Q: What surface of the target does the binder cover?

A: The target is a cyanovirin-N domain-containing protein from Aspergillus, and the binder covers a patch of loops and neighboring strands that mixes hydrophobic side chains, glycines and polar groups. All structures and binding effects here are computed predictions, not measurements.

Q: The target sequence is: MAPKTLLVTLALASGALSAVTGTFARYLGGNCSVLAGTNTIVENSCFNIEGFPYTGFAGAVVSGACEDASKTPTLNLYLDPGCETNFFTSFTMGAEEQCVTEAGSVQSATLVCA

The starting minibinder, 70 residues long, is: NKIKEKLKKLFYKILDEFPDVKEALKKYGEESIKQLRDIFVENAKNEEEFEKNFLEFIKIFRKWRKRINQ

This is the structural model for those sequences.
């Protein structure tokens, strides 16, 4: 047993807790069956897209973790550009993509720890 | 491939059967409708898959129209 050695190792590993990076995918069709577009999104950035009549959304974490361990990577979607007005919906993100069936002309998305 | 041109025509034939959806999509403009068409065409291997995918889009879009207030 080397609990003190593990604490030193955890301190070095904390430098690996970088900003969350994930994917944001937009779909047409049921159960996210028809991919319309996908992109990378980084924690606390706002990704603008042209409003388009999507019927499915998904996201997944690629790397990084929330600095506050009590928070979860979350994708917030907006009907206006700039990630400030006309909030549409949000969903949590995990390692695997999960389809969210929602119809909307989403124009911006941001990844936050919430 | 000749199937893609057939599917483009089928897109408009199906859309004409749902005038409420056709009308609601006009506000996005002709370029967006062409993008929508081309995505469904490129993602389908045959006519049956195309019809299934596009009819599911129409079903979902109709269900959620009230949430858009359009």
């Amino acid at each position: 047993m080397a609990p003190k050695t593990l604490l030193v190792t955890l301190a070095l590993a904390s430098g690996a807790l970088s900003a969350v990076t994930g994917t944001f995918a937009r779909y047409l069709g049921g159960n996210c069956s028809v991919l319309a577009g996908t992109n990378t999104i980084v924690e606390n950035s706002c990704f603008n897209i042209e409003g388009f009549p999507y019927t499915g959304f998904a996201g997944a974490v690629v790397s990084g973790a929330c600095e506050d361990a009590s928070k979860t990577p979350t994708l917030n979607l907006y009907l206006d550009p700039g990630c400030e007005t006309n909030f549409f919906t949000s969903f949590t993100m995990g390692a695997e993509e999960q389809c969210v069936t929602e119809a909307g002309s989403v124009q911006s998305a941001t990844l936050v720890c919430a | 491939n000749k199937i893609k041109e057939k599917l483009k025509k089928l897109f408009y034939k199906i859309l004409d059967e749902f005038p409420d959806v056709k009308e609601a999509l006009k506000k996005y403009g002709e370029e967006s409708i062409k993008q929508l068409r081309d995505i469904f065409v490129e993602n389908a291997k045959n006519e049956e898959e195309f019809e299934k995918n596009f009819l599911e889009f129409i079903k979902i879009f109709r269900k959620w129209r009230k949430r858009i207030n359009q």

The first mutant has L to K at position 25, F to A at position 40 and F to A at position 57. Binder L25 touches target P53, F40 touches target L28 and V34, and F57 touches target L28, P53 and T55. Would this be a gain or a loss for binding?

A: A large predicted loss, with no reliable bound arrangement. Shrinking two aromatic side chains and charging a nonpolar position probably removes too much hydrophobic contact.

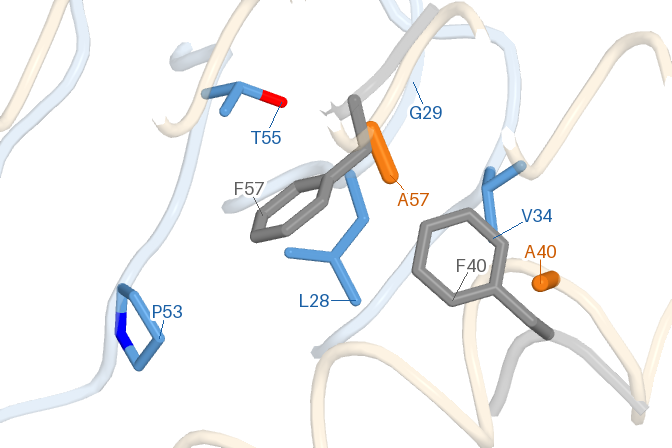
F to A at positions 40 and 57, overlaid on the parent pose near target L28, V34 and P53, with old side chains gray, new ones orange and target residues blue. Only one of the repeated predictions is pictured each time, with dashes for its possible hydrogen bonds; the text goes by what most predictions agree on, which may be fewer bonds.

Q: Take F to K at position 40, E to A at 56, F to V at 57 and I to T at 68. Both phenylalanines meet target L28, E56 grazes target G30, and I68 has no steady partner. Does the binder stick better?

A: No, predicted binding is far worse, and its placement is uncertain. Losing the same two rings is the likeliest cause.

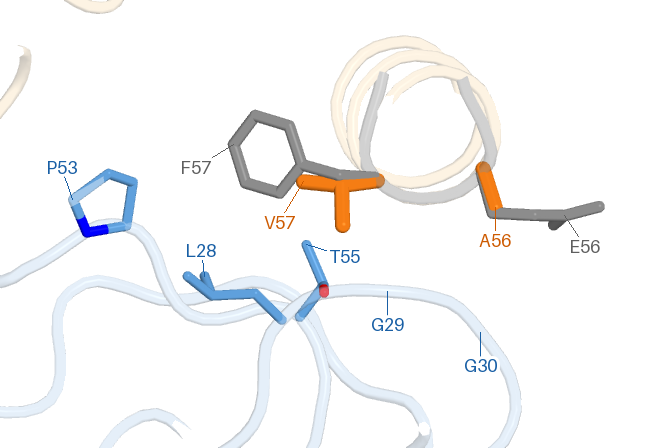
F to V at position 57 and E to A at 56, overlaid on the parent pose near target L28, G30 and P53.

Q: In helix 4, F57 spans target L28, P53 and T55, F61 skims the latter two, and W64 rests on target A103. Is a mutant with F to I at position 57, F to Y at 61 and W to F at 64 stronger than the parent sequence?

A: No, much weaker in the prediction. Y61 hydrogen-bonds to the backbone of target P53 and F64 reaches more surface, but binder I57 and L25 lose P53. The new contacts apparently cannot make up for the disturbed packing.

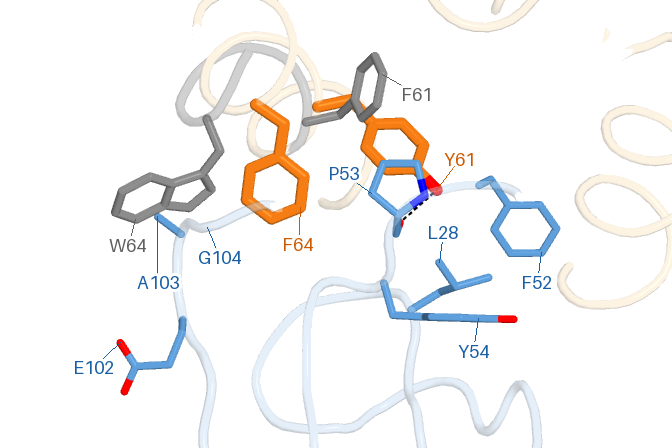
W to F at position 64 and F to Y at 61 near target P53 and A103, with the parent overlaid on the new pose.

Q: What about K to I at position 2, L to M at 7, E to D at 56 and I to K at 60? The first two have no steady contacts, E56 grazes target G30, and I60 lies against target T55 and T101. Gain or loss?

A: A large computed loss, without a dependable pose. Putting a charge where I60 packs is a plausible cause.

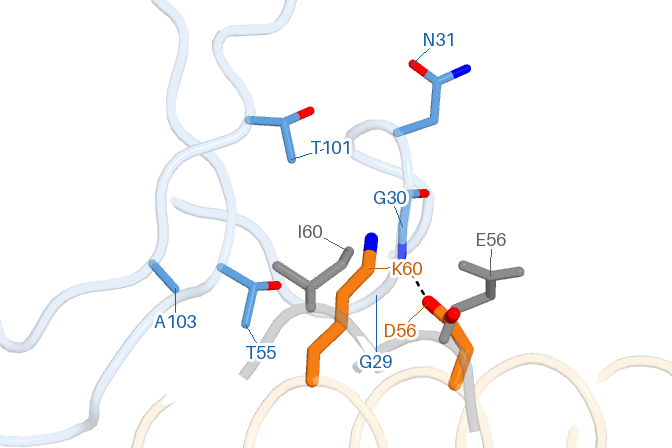
I to K at position 60 and E to D at 56, near target G30, T55 and T101.

Q: Do L to I at position 36, N to G at 53 and R to E at 67 improve binding? L36 touches target L28 and F52, N53 touches target V34, and R67 has no regular partner.

A: No, predicted binding stays roughly where it was, so the parent sequence stands. I36 keeps both contacts and adds target P53, while G53 only brushes target G29. The asparagine's contact seems dispensable in this combination.

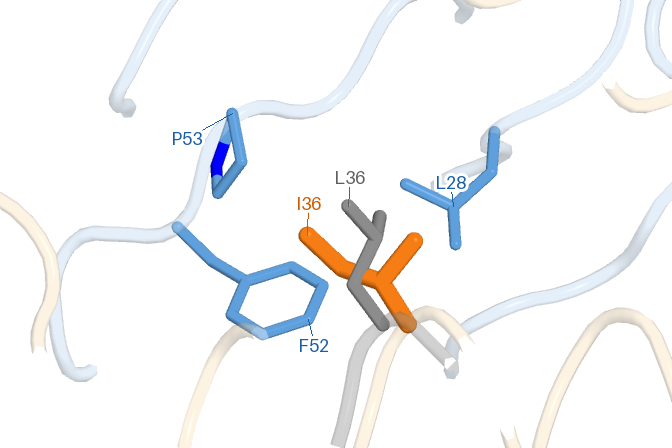
L to I at position 36, beside target L28, F52 and P53.

Q: Binder Q35 rests on target F52, E56 grazes target G30, and F61 skims target P53 and T55. Is the binder stronger with Q to M at position 35, E to D at 56 and F to Y at 61?

A: Yes, it is predicted to be stronger, and this becomes the parent sequence. M35 keeps target F52, D56 and Y61 settle against target G30 and P53 respectively, and F40 gains target G29. Methionine may suit the aromatic partner better than glutamine does, though the edits share the credit.

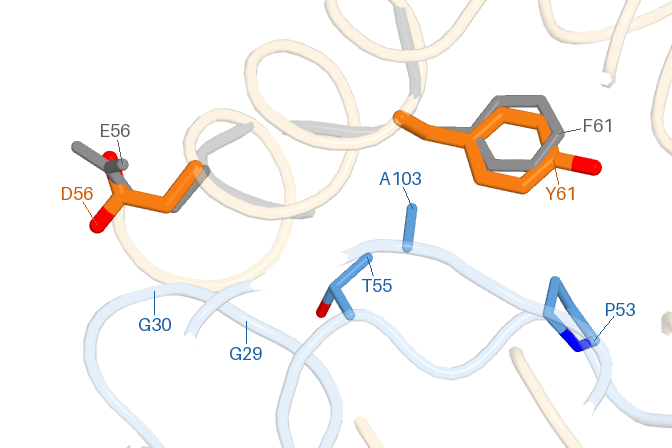
F to Y at position 61 and E to D at 56, near target G30, P53 and T55.

Q: Would N to V at position 53, F to W at 57 and R to I at 67 be a gain or a loss? N53 meets target V34, F57 meets target L28, P53 and T55, and R67 lacks a steady contact.

A: A predicted loss. W57 keeps those partners and hydrogen-bonds to the backbone of target P53, but V53 hardly reaches target V34, and F40 loses target G29 and V34. The larger ring may displace neighboring packing.

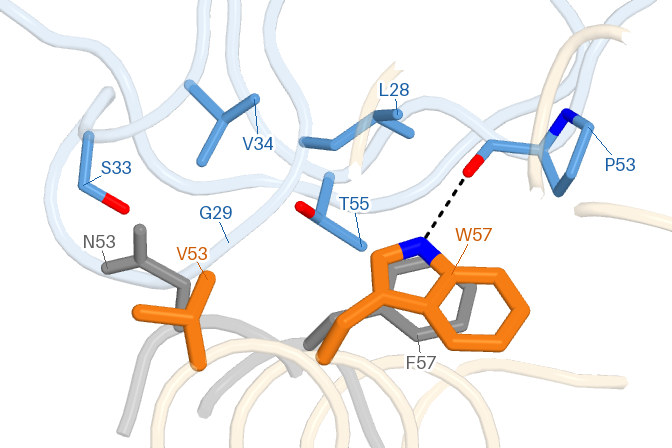
F to W at position 57 and N to V at 53, near target L28, V34 and P53.

Q: Consider Y to H at position 28, L to Y at 36, F to L at 40 and F to R at 57. Binder Y28 covers target G51, F52, P53 and S105, and the other three converge on target L28. Does this stick better?

A: No, modeled binding is far worse, and no convincing complex emerges. Arginine in the hydrophobic center is one suspect among four edits.

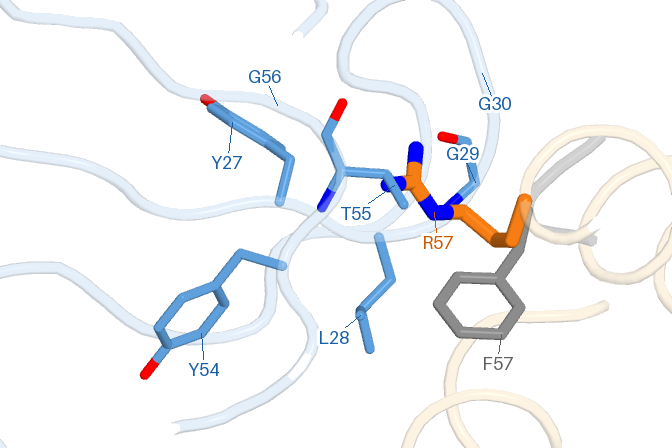
F to R at position 57, overlaid on the parent pose near target L28, G29 and T55.

Q: M35 touches target F52, Y61 target P53, and W64 target E102 and A103. Do M to I at position 35, Y to W at 61 and W to F at 64 make a stronger binder?

A: No, the prediction is equivalent, and the edits are not kept. I35 holds target F52, W61 adds target T55 and A103, and F64 adds target T101, while binder S32 loses F52. These positions appear to tolerate chemically similar replacements.

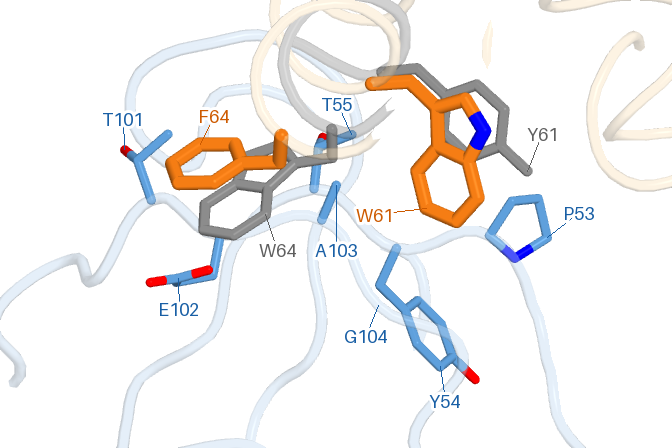
Y to W at position 61 and W to F at 64, near target P53, T55, T101 and A103.

Q: Is it a gain or a loss with L to Y at position 25, L to A at 36 and F to A at 57? Between them, the old residues cover target L28, F52, P53 and T55.

A: A large predicted loss. Y25 retains target P53, but A36 touches only target F52 and A57 only target G29. Alanines are probably too short to enclose target L28.

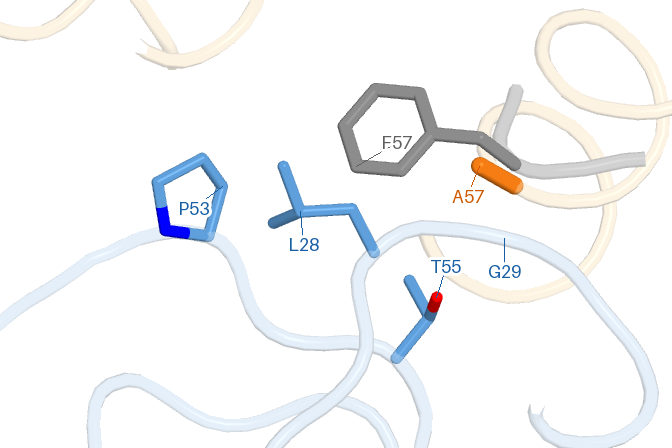
F to A at position 57, near target L28, G29, P53 and T55.

Q: Does binding improve with S to K at position 32, L to M at 36, K to E at 52 and W to Y at 64? S32 touches target F52, L36 target L28 and F52, and W64 target E102 and A103. Binder K52 has no steady partner.

A: Yes, predicted binding improves, making this the parent sequence. M36 and Y64 preserve the old contacts. K32 adds a salt bridge to target E50 and a hydrogen bond to the backbone of target G51, while D56 gains one to the backbone of target G30. These polar links may secure the rim, although no edit is isolated.

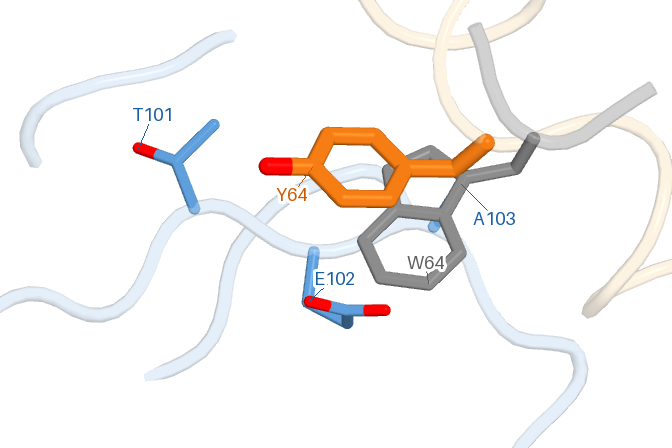
W to Y at position 64, beside target T101, E102 and A103.

Q: Now take M to I at position 36, N to Q at 43, I to D at 60 and I to V at 68. M36 meets target L28 and F52, N43 target V34, I60 target G29, T55 and T101, and I68 target A103. Is this mutant stronger?

A: No, it is predicted to be much weaker. I36 and Q43 add contacts, but V68 lets go. D60 loses target G29 and T101 and bonds to the backbone of target G30 in place of D56. Again, charge seems poorly suited to position 60.

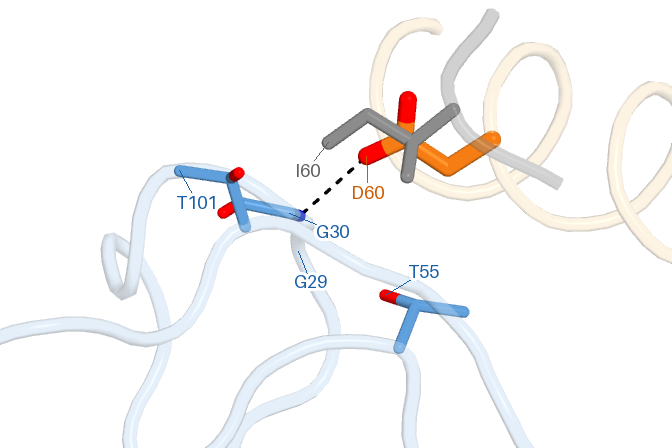
I to D at position 60, near target G29, G30, T55 and T101.

Q: Y28 covers target G51, F52, P53 and S105, M36 target L28 and F52, and Y64 target E102 and A103. Would Y to L at position 28, M to Q at 36 and Y to R at 64 be a gain or a loss?

A: A computed loss. The leucine keeps only target P53, and Q36 only target F52. R64 forms a salt bridge with target E102 and bonds to the backbone of target T101, apparently too little to repay the lost packing.

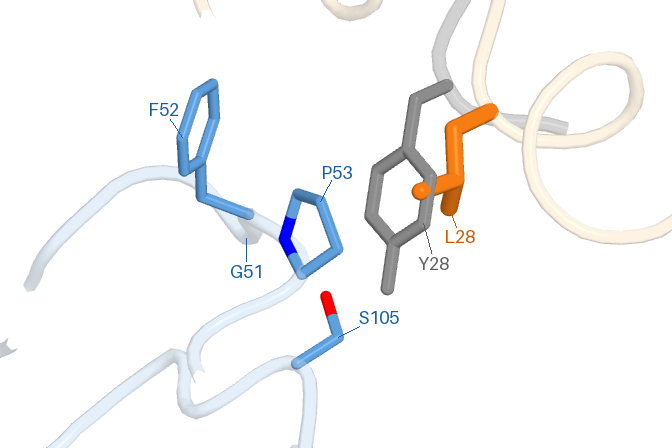
Y to L at position 28, beside target G51, F52, P53 and S105.

Q: Does Y to L at position 28 help alongside D to S at 56 and Y to V at 61? Y28 covers the target loop around F52, D56 bonds to target G30, and Y61 touches target P53 and T55.

A: No, expected binding is far worse. The leucine again holds only target P53, while S56 and V61 scarcely reach the target. The shorter side chains probably leave gaps.

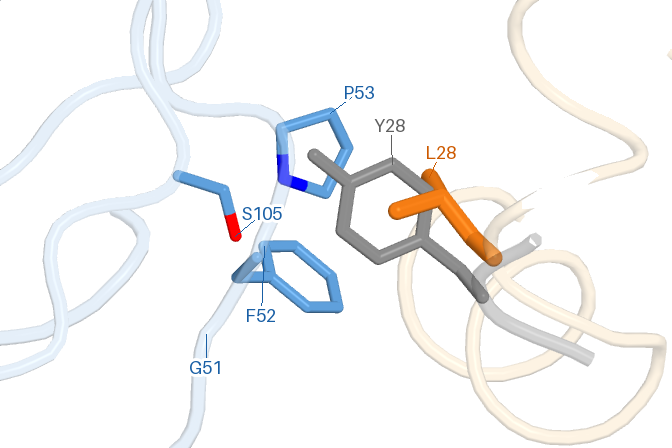
Y to L at position 28, with target G51, F52, P53 and S105.

Q: Is the binder stronger with K to L at position 2, N to Q at 43, E to R at 51 and R to G at 62? Only N43 has a steady partner, target V34.

A: No, it is predicted to be equivalent, and the parent sequence stays. Q43 also reaches target L35 and hydrogen-bonds to its backbone, perhaps merely replacing a bond to water.

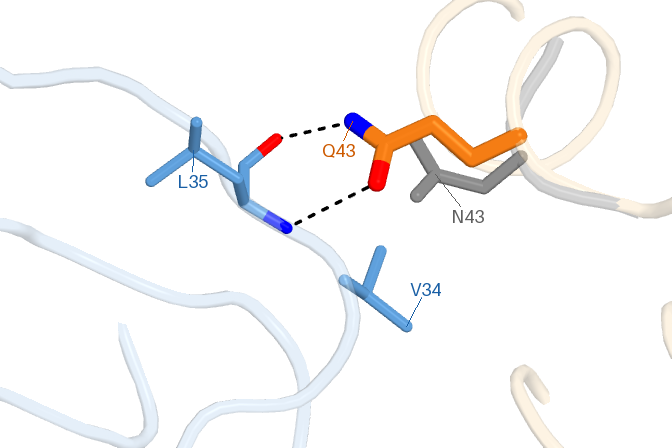
N to Q at position 43, beside target V34 and L35.

Q: Suppose Y to L at position 28 comes with I to L at 39 and F to W at 40. Y28 lies along the target's F52 loop, I39 touches target L28, A36 and F52, and F40 target L28 and V34. Gain or loss?

A: A large predicted loss. W40 bonds to the backbone of target L28, but both new leucines miss target F52, and binder L25 loses target P53. Shape seems to matter here as well as hydrophobicity.

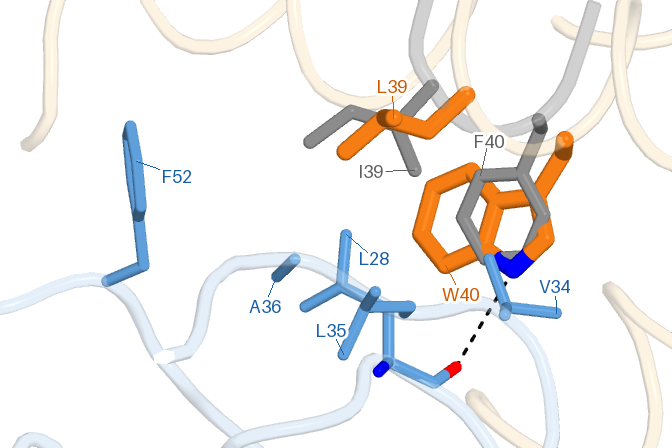
I to L at position 39 and F to W at 40, near target L28, V34, A36 and F52.

Q: Do M to Q at position 35, N to Q at 43, E to L at 49 and I to V at 68 tighten binding? M35 touches target F52, N43 target V34 and I68 target A103, while E49 has no steady contact.

A: No, modeled binding stays about level, and the edits are dropped. Q35 keeps target F52, Q43 bonds to the backbone of target L35, and V68 loses contact. The effects may be small or may cancel.

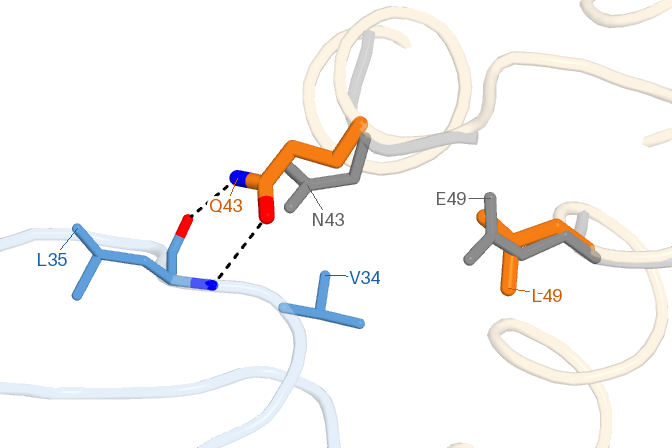
N to Q at position 43 and E to L at 49, with target V34 and L35.

Q: I39, F40 and F57 surround target L28, and I68 touches target A103. Is a mutant with I to M at position 39, F to V at 40, F to H at 57 and I to R at 68 stronger than the parent sequence?

A: No, much weaker by prediction. M39 and H57 keep their partners, and H57 hydrogen-bonds to target T55, but V40 only grazes target L28 and V34, and R68 has no steady contact. A smaller, more polar core is the likely problem.

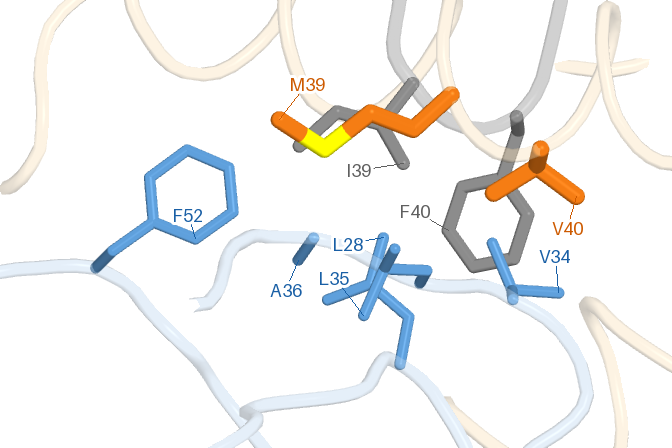
I to M at position 39 and F to V at 40, near target L28, V34, A36 and F52.

Q: Which design comes out best overall?

A: The one carrying K32, M35, M36, E52, D56, Y61 and Y64, which has a confidently modeled interface and is predicted to bind far better than the start: NKIKEKLKKLFYKILDEFPDVKEALKKYGEEKIKMMRDIFVENAKNEEEFEENFLDFIKIYRKYRKRINQ

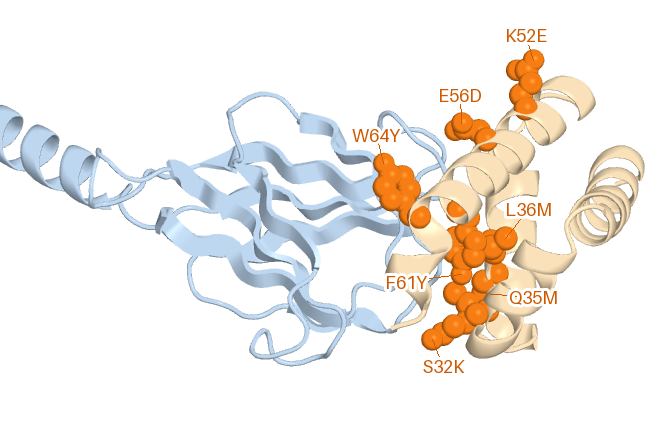
The final complex, with the target pale blue, the binder pale orange and side chains that differ from the start as orange spheres.

Q: What does this target want from a binder?

A: The predictions favor a close hydrophobic fit around target L28, V34, F52 and P53. On the binder, that means phenylalanine at 40 and 57, tyrosine at 28, isoleucine at 39 and 60, and a medium-sized nonpolar side chain at 36. Around that center, they favor aromatics at 61 and 64, lysine at 32 facing target E50, and aspartate at 56 facing target G30.

Because the edits come in groups, each preference is an inference. The predictions argue against shrinking or charging the core, enlarging its phenylalanines to tryptophan, and giving up packing for an extra hydrogen bond.